# Mutating a minibinder against a Hymenobacter plug domain protein

The target is a TonB-dependent receptor plug domain-containing protein from Hymenobacter sp. APR13.

Target sequence: MGPRQAPGTIQLSQDLVLLANQTIAVRDLKSIVVTSDQYAGAVRGRGVSSGAGNIVLTYKSAAREAAFPVVIQSAQELQLLRDLSAYWRSQQVTALVMD

Starting minibinder: MKELVITVRKYIDKDTGELYYIFSLTYKDDNKILFLAIYGVYSEDPLSKKEIKRIKKEAIKEFKEFLKANGVKLSQ

Computed backbone of the complex, before any changes:
Amino acid sequence: MGPRQAPGTIQLSQDLVLLANQTIAVRDLKSIVVTSDQYAGAVRGRGVSSGAGNIVLTYKSAAREAAFPVVIQSAQELQLLRDLSAYWRSQQVTALVMD
Amino acid sequence: MKELVITVRKYIDKDTGELYYIFSLTYKDDNKILFLAIYGVYSEDPLSKKEIKRIKKEAIKEFKEFLKANGVKLSQ
């Protein structure tokens, strides 16, 4: 199964998420959950990981969520997401990376 | 050392045969890489070198705007 990626882009920092043309403050989010099949090309058991996954956001002010399909291309990118997740948790946002 | 890195890889969807190109951008600080952008482009045919270069330039421009919005000072 190949990765599925929504048209457009996602950009991530400690304080902001830019999704399509919408800027979302991390402080306005209830949770940020990253799932992935590790990163593209990672060896696991008898196979090779695709890196395909999702970034799912939920909002504090509404019973609403946004999901953005991604491909994580390297161990460095996955580690960056883990580092961002740790930062977001330190700022009282429910954040985790499930790989 | 502060560094902007872009990585481009081509993938083929085994089920549909569609090509998709993933452009990943990271901004590396000596302490940590804390900025990530992911751009996806679907194409029926392989993108030319010229098209890839154009998309890279556009992606870098947009990412620099995002870095600036986050307080990163990149150029004068």
């Amino acid at each position: 199964m190949g990765p599925r990626q929504a048209p457009g882009t996602i950009q991530l920092s400690q304080d902001l998420v830019l999704l399509a043309n919408q800027t979302i403050a991390v402080r306005d989010l209830k949770s940020i959950v990253v799932t992935s099949d590790q990163y593209a090309g990672a060896v696991r058991g008898r196979g090779v990981s695709s890196g395909a996954g999702n970034i799912v956001l939920t909002y504090k002010s509404a019973a609403r969520e946004a999901a953005f399909p991604v491909v994580i291309q390297s161990a460095q990118e996955l580690q960056l997401l883990r580092d961002l997740s740790a930062y977001w948790r330190s700022q009282q946002v429910t954040a985790l990376v499930m790989d | 050392m502060k560094e902007l890195v872009i990585t481009v890889r081509k993938y083929i969807d085994k089920d549909t045969g569609e090509l998709y190109y993933i452009f990943s951008l990271t901004y590396k600080d000596d302490n940590k890489i804390l900025f990530l952008a992911i751009y996806g482009v679907y194409s029926e045919d392989p993108l030319s070198k010229k098209e890839i270069k154009r998309i890279k330039k556009e992606a870098i421009k947009e990412f620099k705007e995002f870095l600036k919005a986050n307080g990163v000072k990149l150029s004068q």

Every structure and binding effect here is a computational prediction, with no experimental measurements behind it.

## Candidate 1

With S24->Q and L34->V in the binder, predicted binding weakens sharply. Originally, S24 hydrogen-bonds to the target's Q73 and E77, and L34 rests against its D83. The mutant has no reliable docking position, and neither mutation can be singled out. The starting design remains the template, the best version so far.

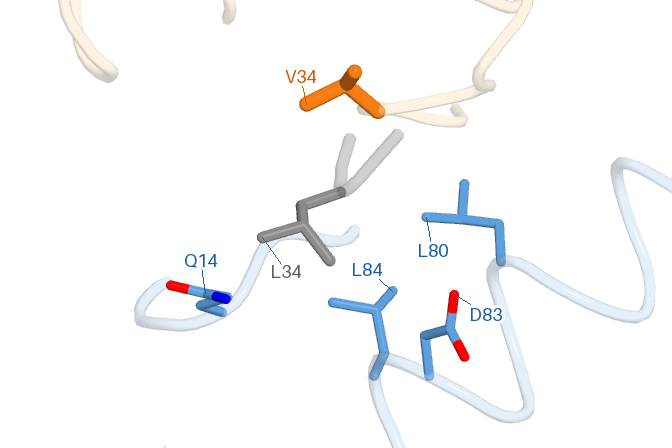
L34->V near target Q14, L80, D83 and L84, with the old side chain gray, the new one orange and target residues blue. Only one of the repeated predictions is pictured each time, with dashes for its possible hydrogen bonds; the description keeps to bonds found in a majority of the models.

## Candidate 2

Following K28->R and L34->F, the binder is expected to hold the target more tightly. K28, on the second strand, has no steady partner, but R28 forms a salt bridge with target D83. On the third strand, the larger F34 extends leucine's D83 contact to the helix's hydrophobic L80 and L84. Although binder N70 loses its packing on target L16, both mutations enter the template.

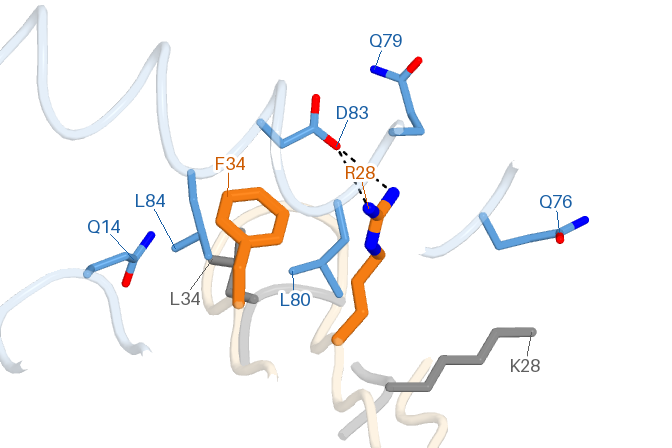
L34->F and K28->R beside target L80, D83 and L84.

## Candidate 3

Relative to the template, F34->L makes the modelled interaction much weaker. The ring's packing on target L80, D83 and L84 gives way to an uncertain pose. Since R28 is still present, the phenylalanine appears to matter in its own right.

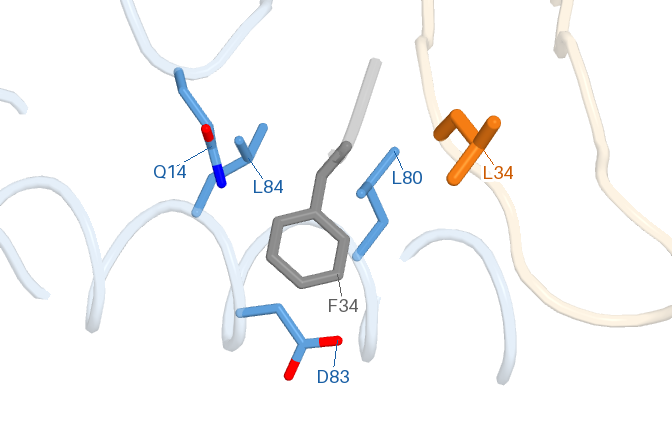
F34->L beside target L80, D83 and L84.

## Candidate 4

Here the binder carries I22->L, which falls far short of the template in predicted binding. Both second-strand residues pack on target V71 and Q73 and make a backbone hydrogen bond to Q73. Binder Y11 loses touch with target A40, but the contacts hardly explain so large a drop. Isoleucine's branching near the backbone may suit this strand better.

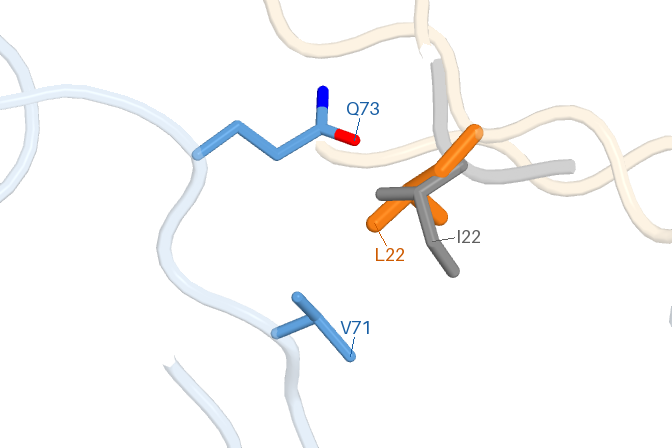
I22->L beside target V71 and Q73.

## Candidate 5

The N70->Q variant is predicted to bind better. This residue on the binder's helix keeps its hydrogen bond to target S13 and regains packing on L16. Glutamine's extra methylene probably supplies the reach to do both. Q70 joins the template.

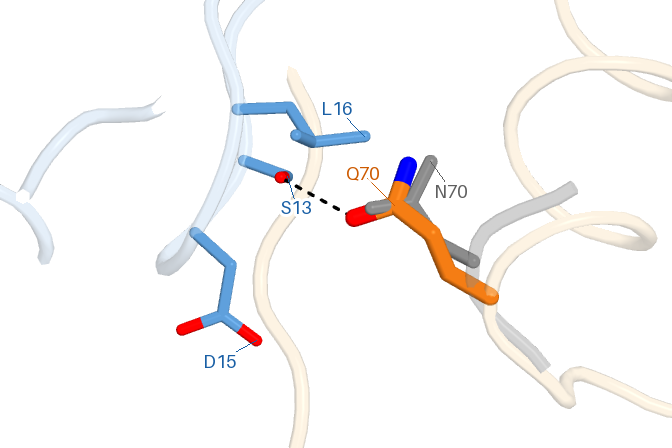
N70->Q near target S13, D15 and L16.

## Candidate 6

With R28->Y and Q70->T in place, computed binding is much weaker than the template's. Uncharged tyrosine cannot keep the salt bridge to target D83, and the short threonine only grazes S13 and L16, losing glutamine's hydrogen bond. Either loss could contribute.

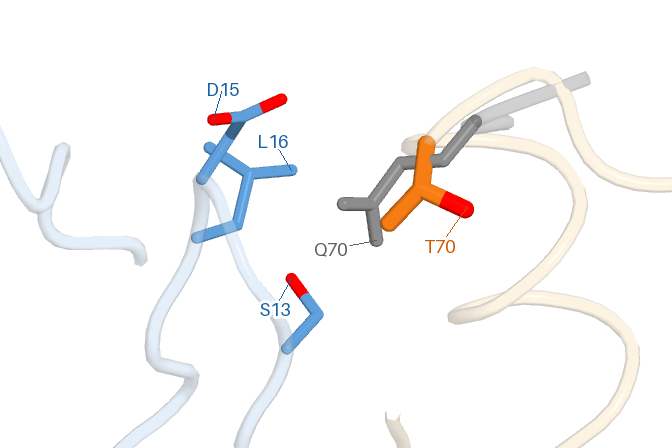
Q70->T near target S13, D15 and L16.

## Candidate 7

With T7->R, predicted binding weakens. This first-strand position keeps its backbone hydrogen bond to target Q73, but trades packing on Q73 for packing and a hydrogen bond with S74. The exchange does not obviously explain the decline, and the template stands.

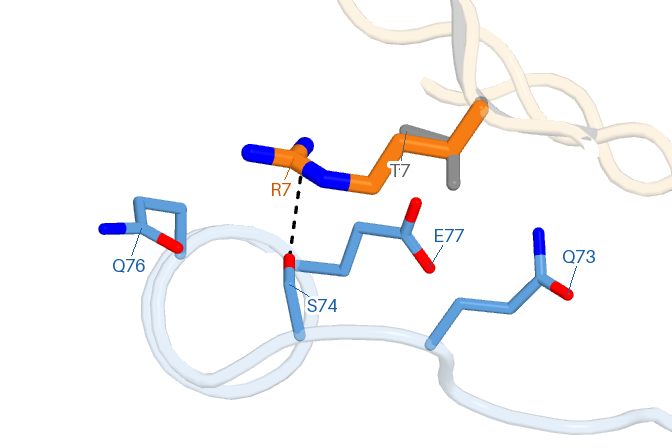
T7->R near target Q73, S74, Q76 and E77.

## Candidate 8

Following K32->N and I33->L, the binder is expected to hold less tightly. Position 32 only brushes target Q14 either way. In the current template's model, I33 rather than F34 covers target L80, D83 and L84, suggesting that the third strand has slid along. L33 gains packing and a backbone hydrogen bond with Q14 but leaves L80, as does binder F35. Poorer coverage of that leucine may be the cost.

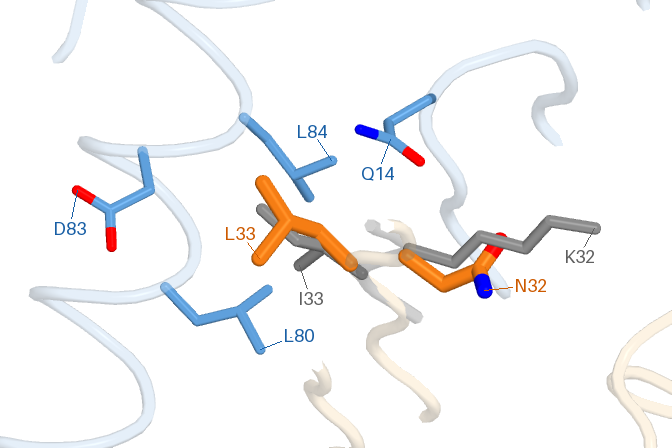
I33->L and K32->N near target Q14, L80, D83 and L84.

## Candidate 9

Relative to the template, I33->V with S43->G makes the modelled interaction far weaker. The smaller valine abandons target L80, D83 and L84 and merely skims Q14. Position 43 has no steady target contact before or after, though a flexible glycine could loosen the strand, so the blame cannot be assigned.

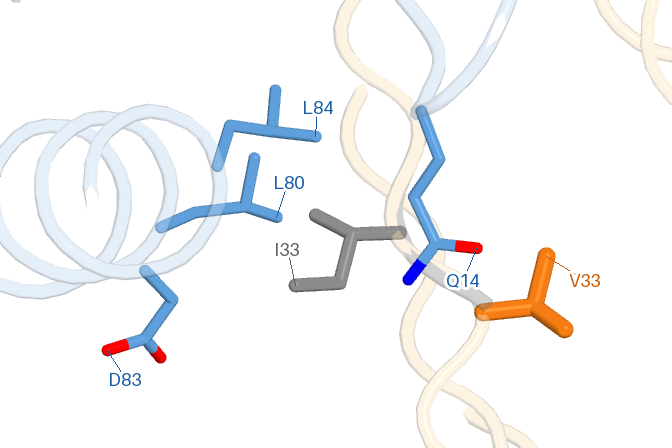
I33->V near target Q14, L80, D83 and L84.

## Candidate 10

This binder carries I33->L and F34->I, and it trails the template in predicted binding. L33 again gains target Q14 and loses L80. F34, which lies against target S13 in this template, becomes an isoleucine with only glancing contacts. Both candidates containing L33 are predicted to be weaker, but neither tests it alone.

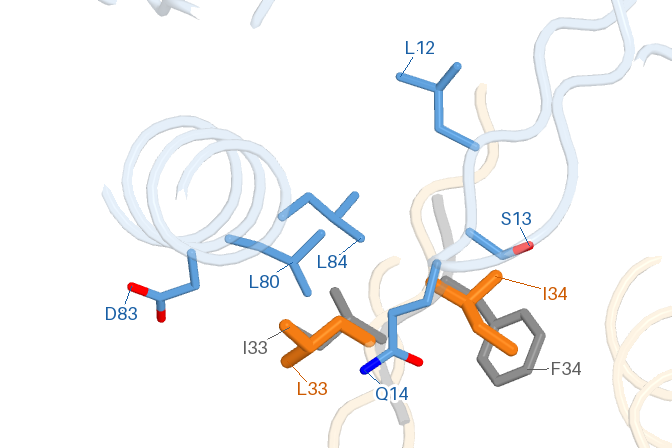
I33->L and F34->I near target L12, S13, Q14, L80, D83 and L84.

## Candidate 11

The variant with T7->R and Y39->M is predicted to bind better, in a shifted pose. R7 keeps the backbone bond to target Q73, packs on S74 and Q76, and hydrogen-bonds to Q76. On the third strand, Y39's backbone bond to target G8 and packing on F68 and P69 give way to M39 packing on T9.

Binder D13 now hydrogen-bonds to the backbone of target R4, and binder Y20 and I22 reach target Q5. Meanwhile, binder E18 loses its salt bridge to R4, and F34 replaces I33 on target L80. Since T7->R alone is predicted to hurt, flexible methionine may permit a pose that suits the arginine, though Y39->M is never tried alone. Both enter the template.

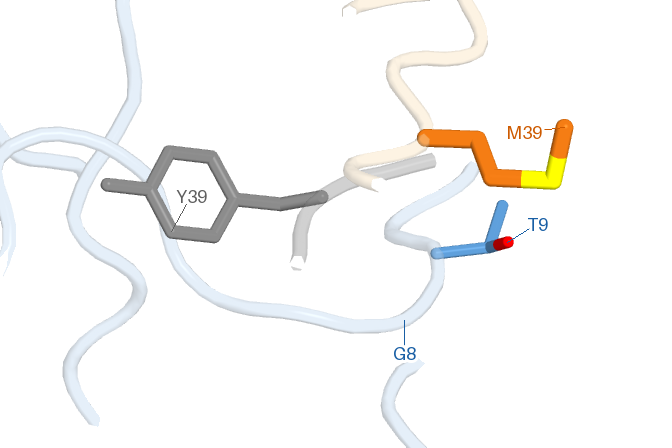
Y39->M near target G8 and T9, with the old binder laid onto the new pose.

## Candidate 12

With L36->K in place, computed binding is far weaker than the template's. L36, on the third strand, pairs backbones with target L12 and packs on L81. With lysine, no dependable pose emerges, probably because a charge is costly in this hydrophobic spot.

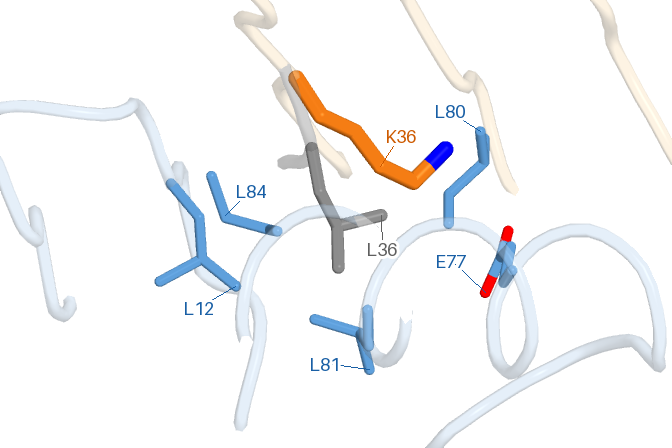
L36->K among target L12, E77, L80, L81 and L84.

## Candidate 13

With I22->A, predicted binding weakens. Alanine keeps the backbone bond and packing with target Q73 but no longer reaches Q5 or V71. Binder R7 also leaves target S74 and Q76 for Q73 and a salt bridge with E77. Given leucine's earlier result, isoleucine's shape seems to matter as well as its bulk.

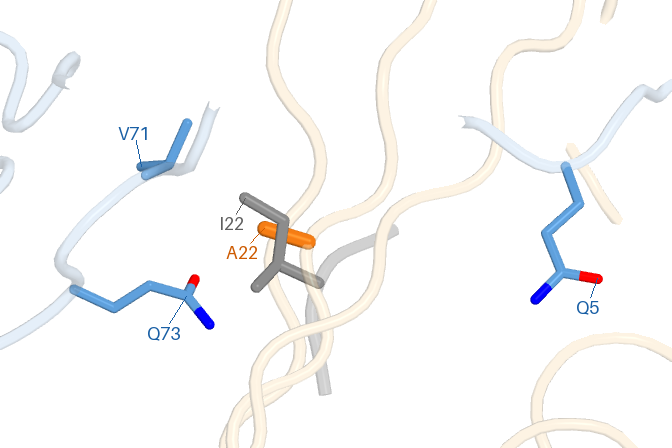
I22->A beside target Q5, V71 and Q73.

## Candidate 14

Following M1->G and L36->K, the binder is expected to hold far less tightly. Binder position 1 has no steady target contact in either form. K36 finds a salt bridge with target E77 but gives up the L12 backbone bond and L81 packing, while binder R7 loses target S74 and Q76. The new charge pair appears to be poor compensation.

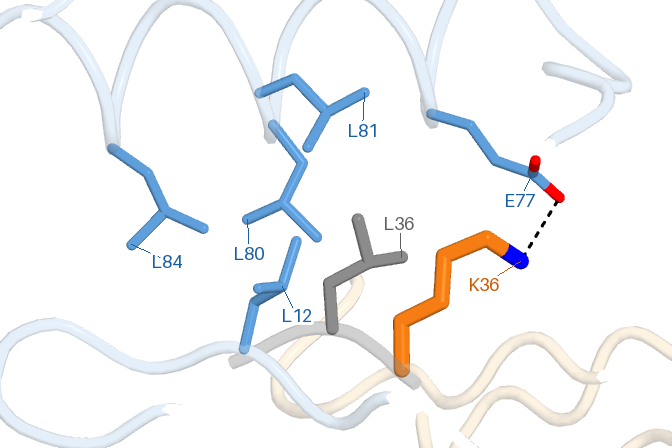
L36->K near target L12, E77, L80, L81 and L84.

## Candidate 15

Relative to the template, L36->K with E65->K makes the modelled interaction much weaker. Position 65, on the binder's helix, has no steady target partner either way. The pose shifts, and K36 trades leucine's hold on target L12 and L81 for faint contact with I10 and Q11. Binder R9 also loses its bond to the backbone of target Q73.

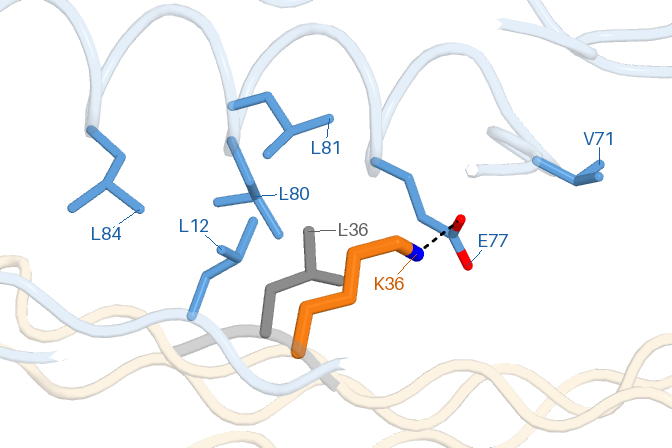
L36->K near target L12, V71, E77, L80 and L81.

## Candidate 16

Here the binder carries Y20->F and I33->P and lags far behind the template in predicted binding. Without its hydroxyl, the second-strand ring at 20 leaves target Q5 and scarcely meets V71. Position 33 only brushes target Q14 either way, but proline lacks a backbone NH and may distort the strand. Binder R7 and R9 also lose their bonds to target Q76 and Q73, respectively. Either mutation could be responsible.

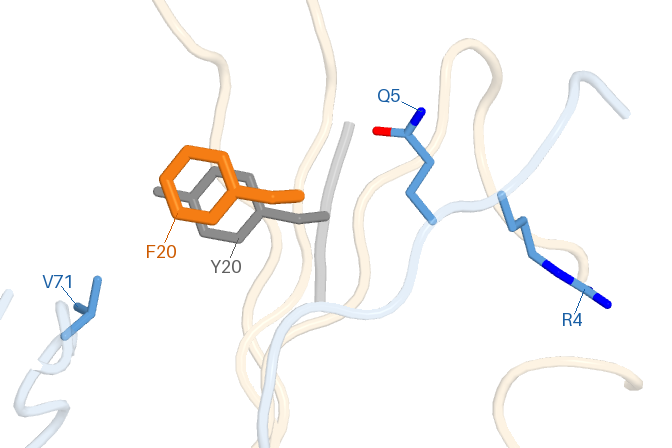
Y20->F near target R4, Q5 and V71.

## Candidate 17

The variant with I33->P and L36->K is predicted to bind far worse. I33's light touch on target Q14 and L36's hold on L12 and L81 give way to an unresolved pose. Lysine alone already produces such a result, so proline's share is unknown.

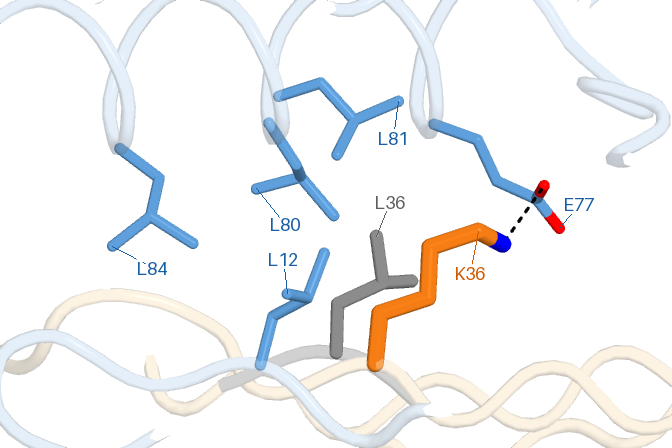
L36->K among target L12, E77, L80, L81 and L84.

## What this target wants

The best design is candidate 11, carrying T7->R, K28->R, L34->F, Y39->M and N70->Q. It has a confidently modelled interface and is predicted to bind far better than the starting design.

Final minibinder: MKELVIRVRKYIDKDTGELYYIFSLTYRDDNKIFFLAIMGVYSEDPLSKKEIKRIKKEAIKEFKEFLKAQGVKLSQ

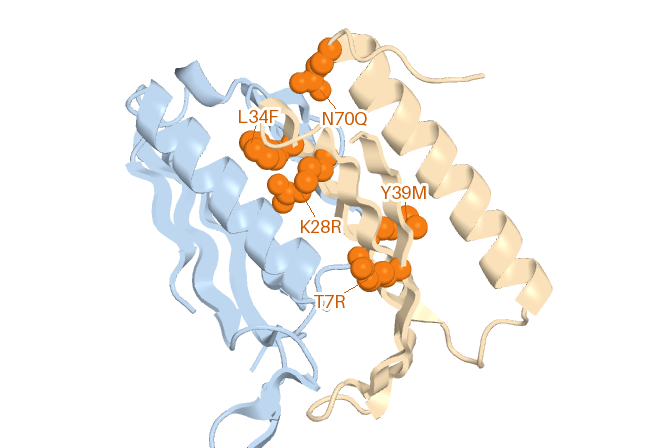
The final complex, with the target pale blue, the binder pale orange and side chains that differ from the start as orange spheres.

The predictions favor a third strand that pairs backbones with the target, joining binder L36, I38 and G40 to target L12, I10 and G8. Around that pairing they favor hydrophobic side chains: leucine at 36 against target L81, phenylalanine at 34 over L80 and L84, and isoleucine at 22 against V71. Binder F66, never varied, also covers target L12, L16 and L18.

Among polar groups, they favor glutamine at 70, long enough to reach target S13 and L16. The best model also has binder R28 paired with target D83, and binder R9, Y11 and S24 hydrogen-bonded to target Q73, though their separate contributions are untested. Arginine at 7 is favored only alongside methionine at 39.

The predictions argue against lysine at 36, leucine or alanine at 22, and smaller side chains at 34. Every replacement at 33 also comes with weaker predicted binding, although always in company with another mutation.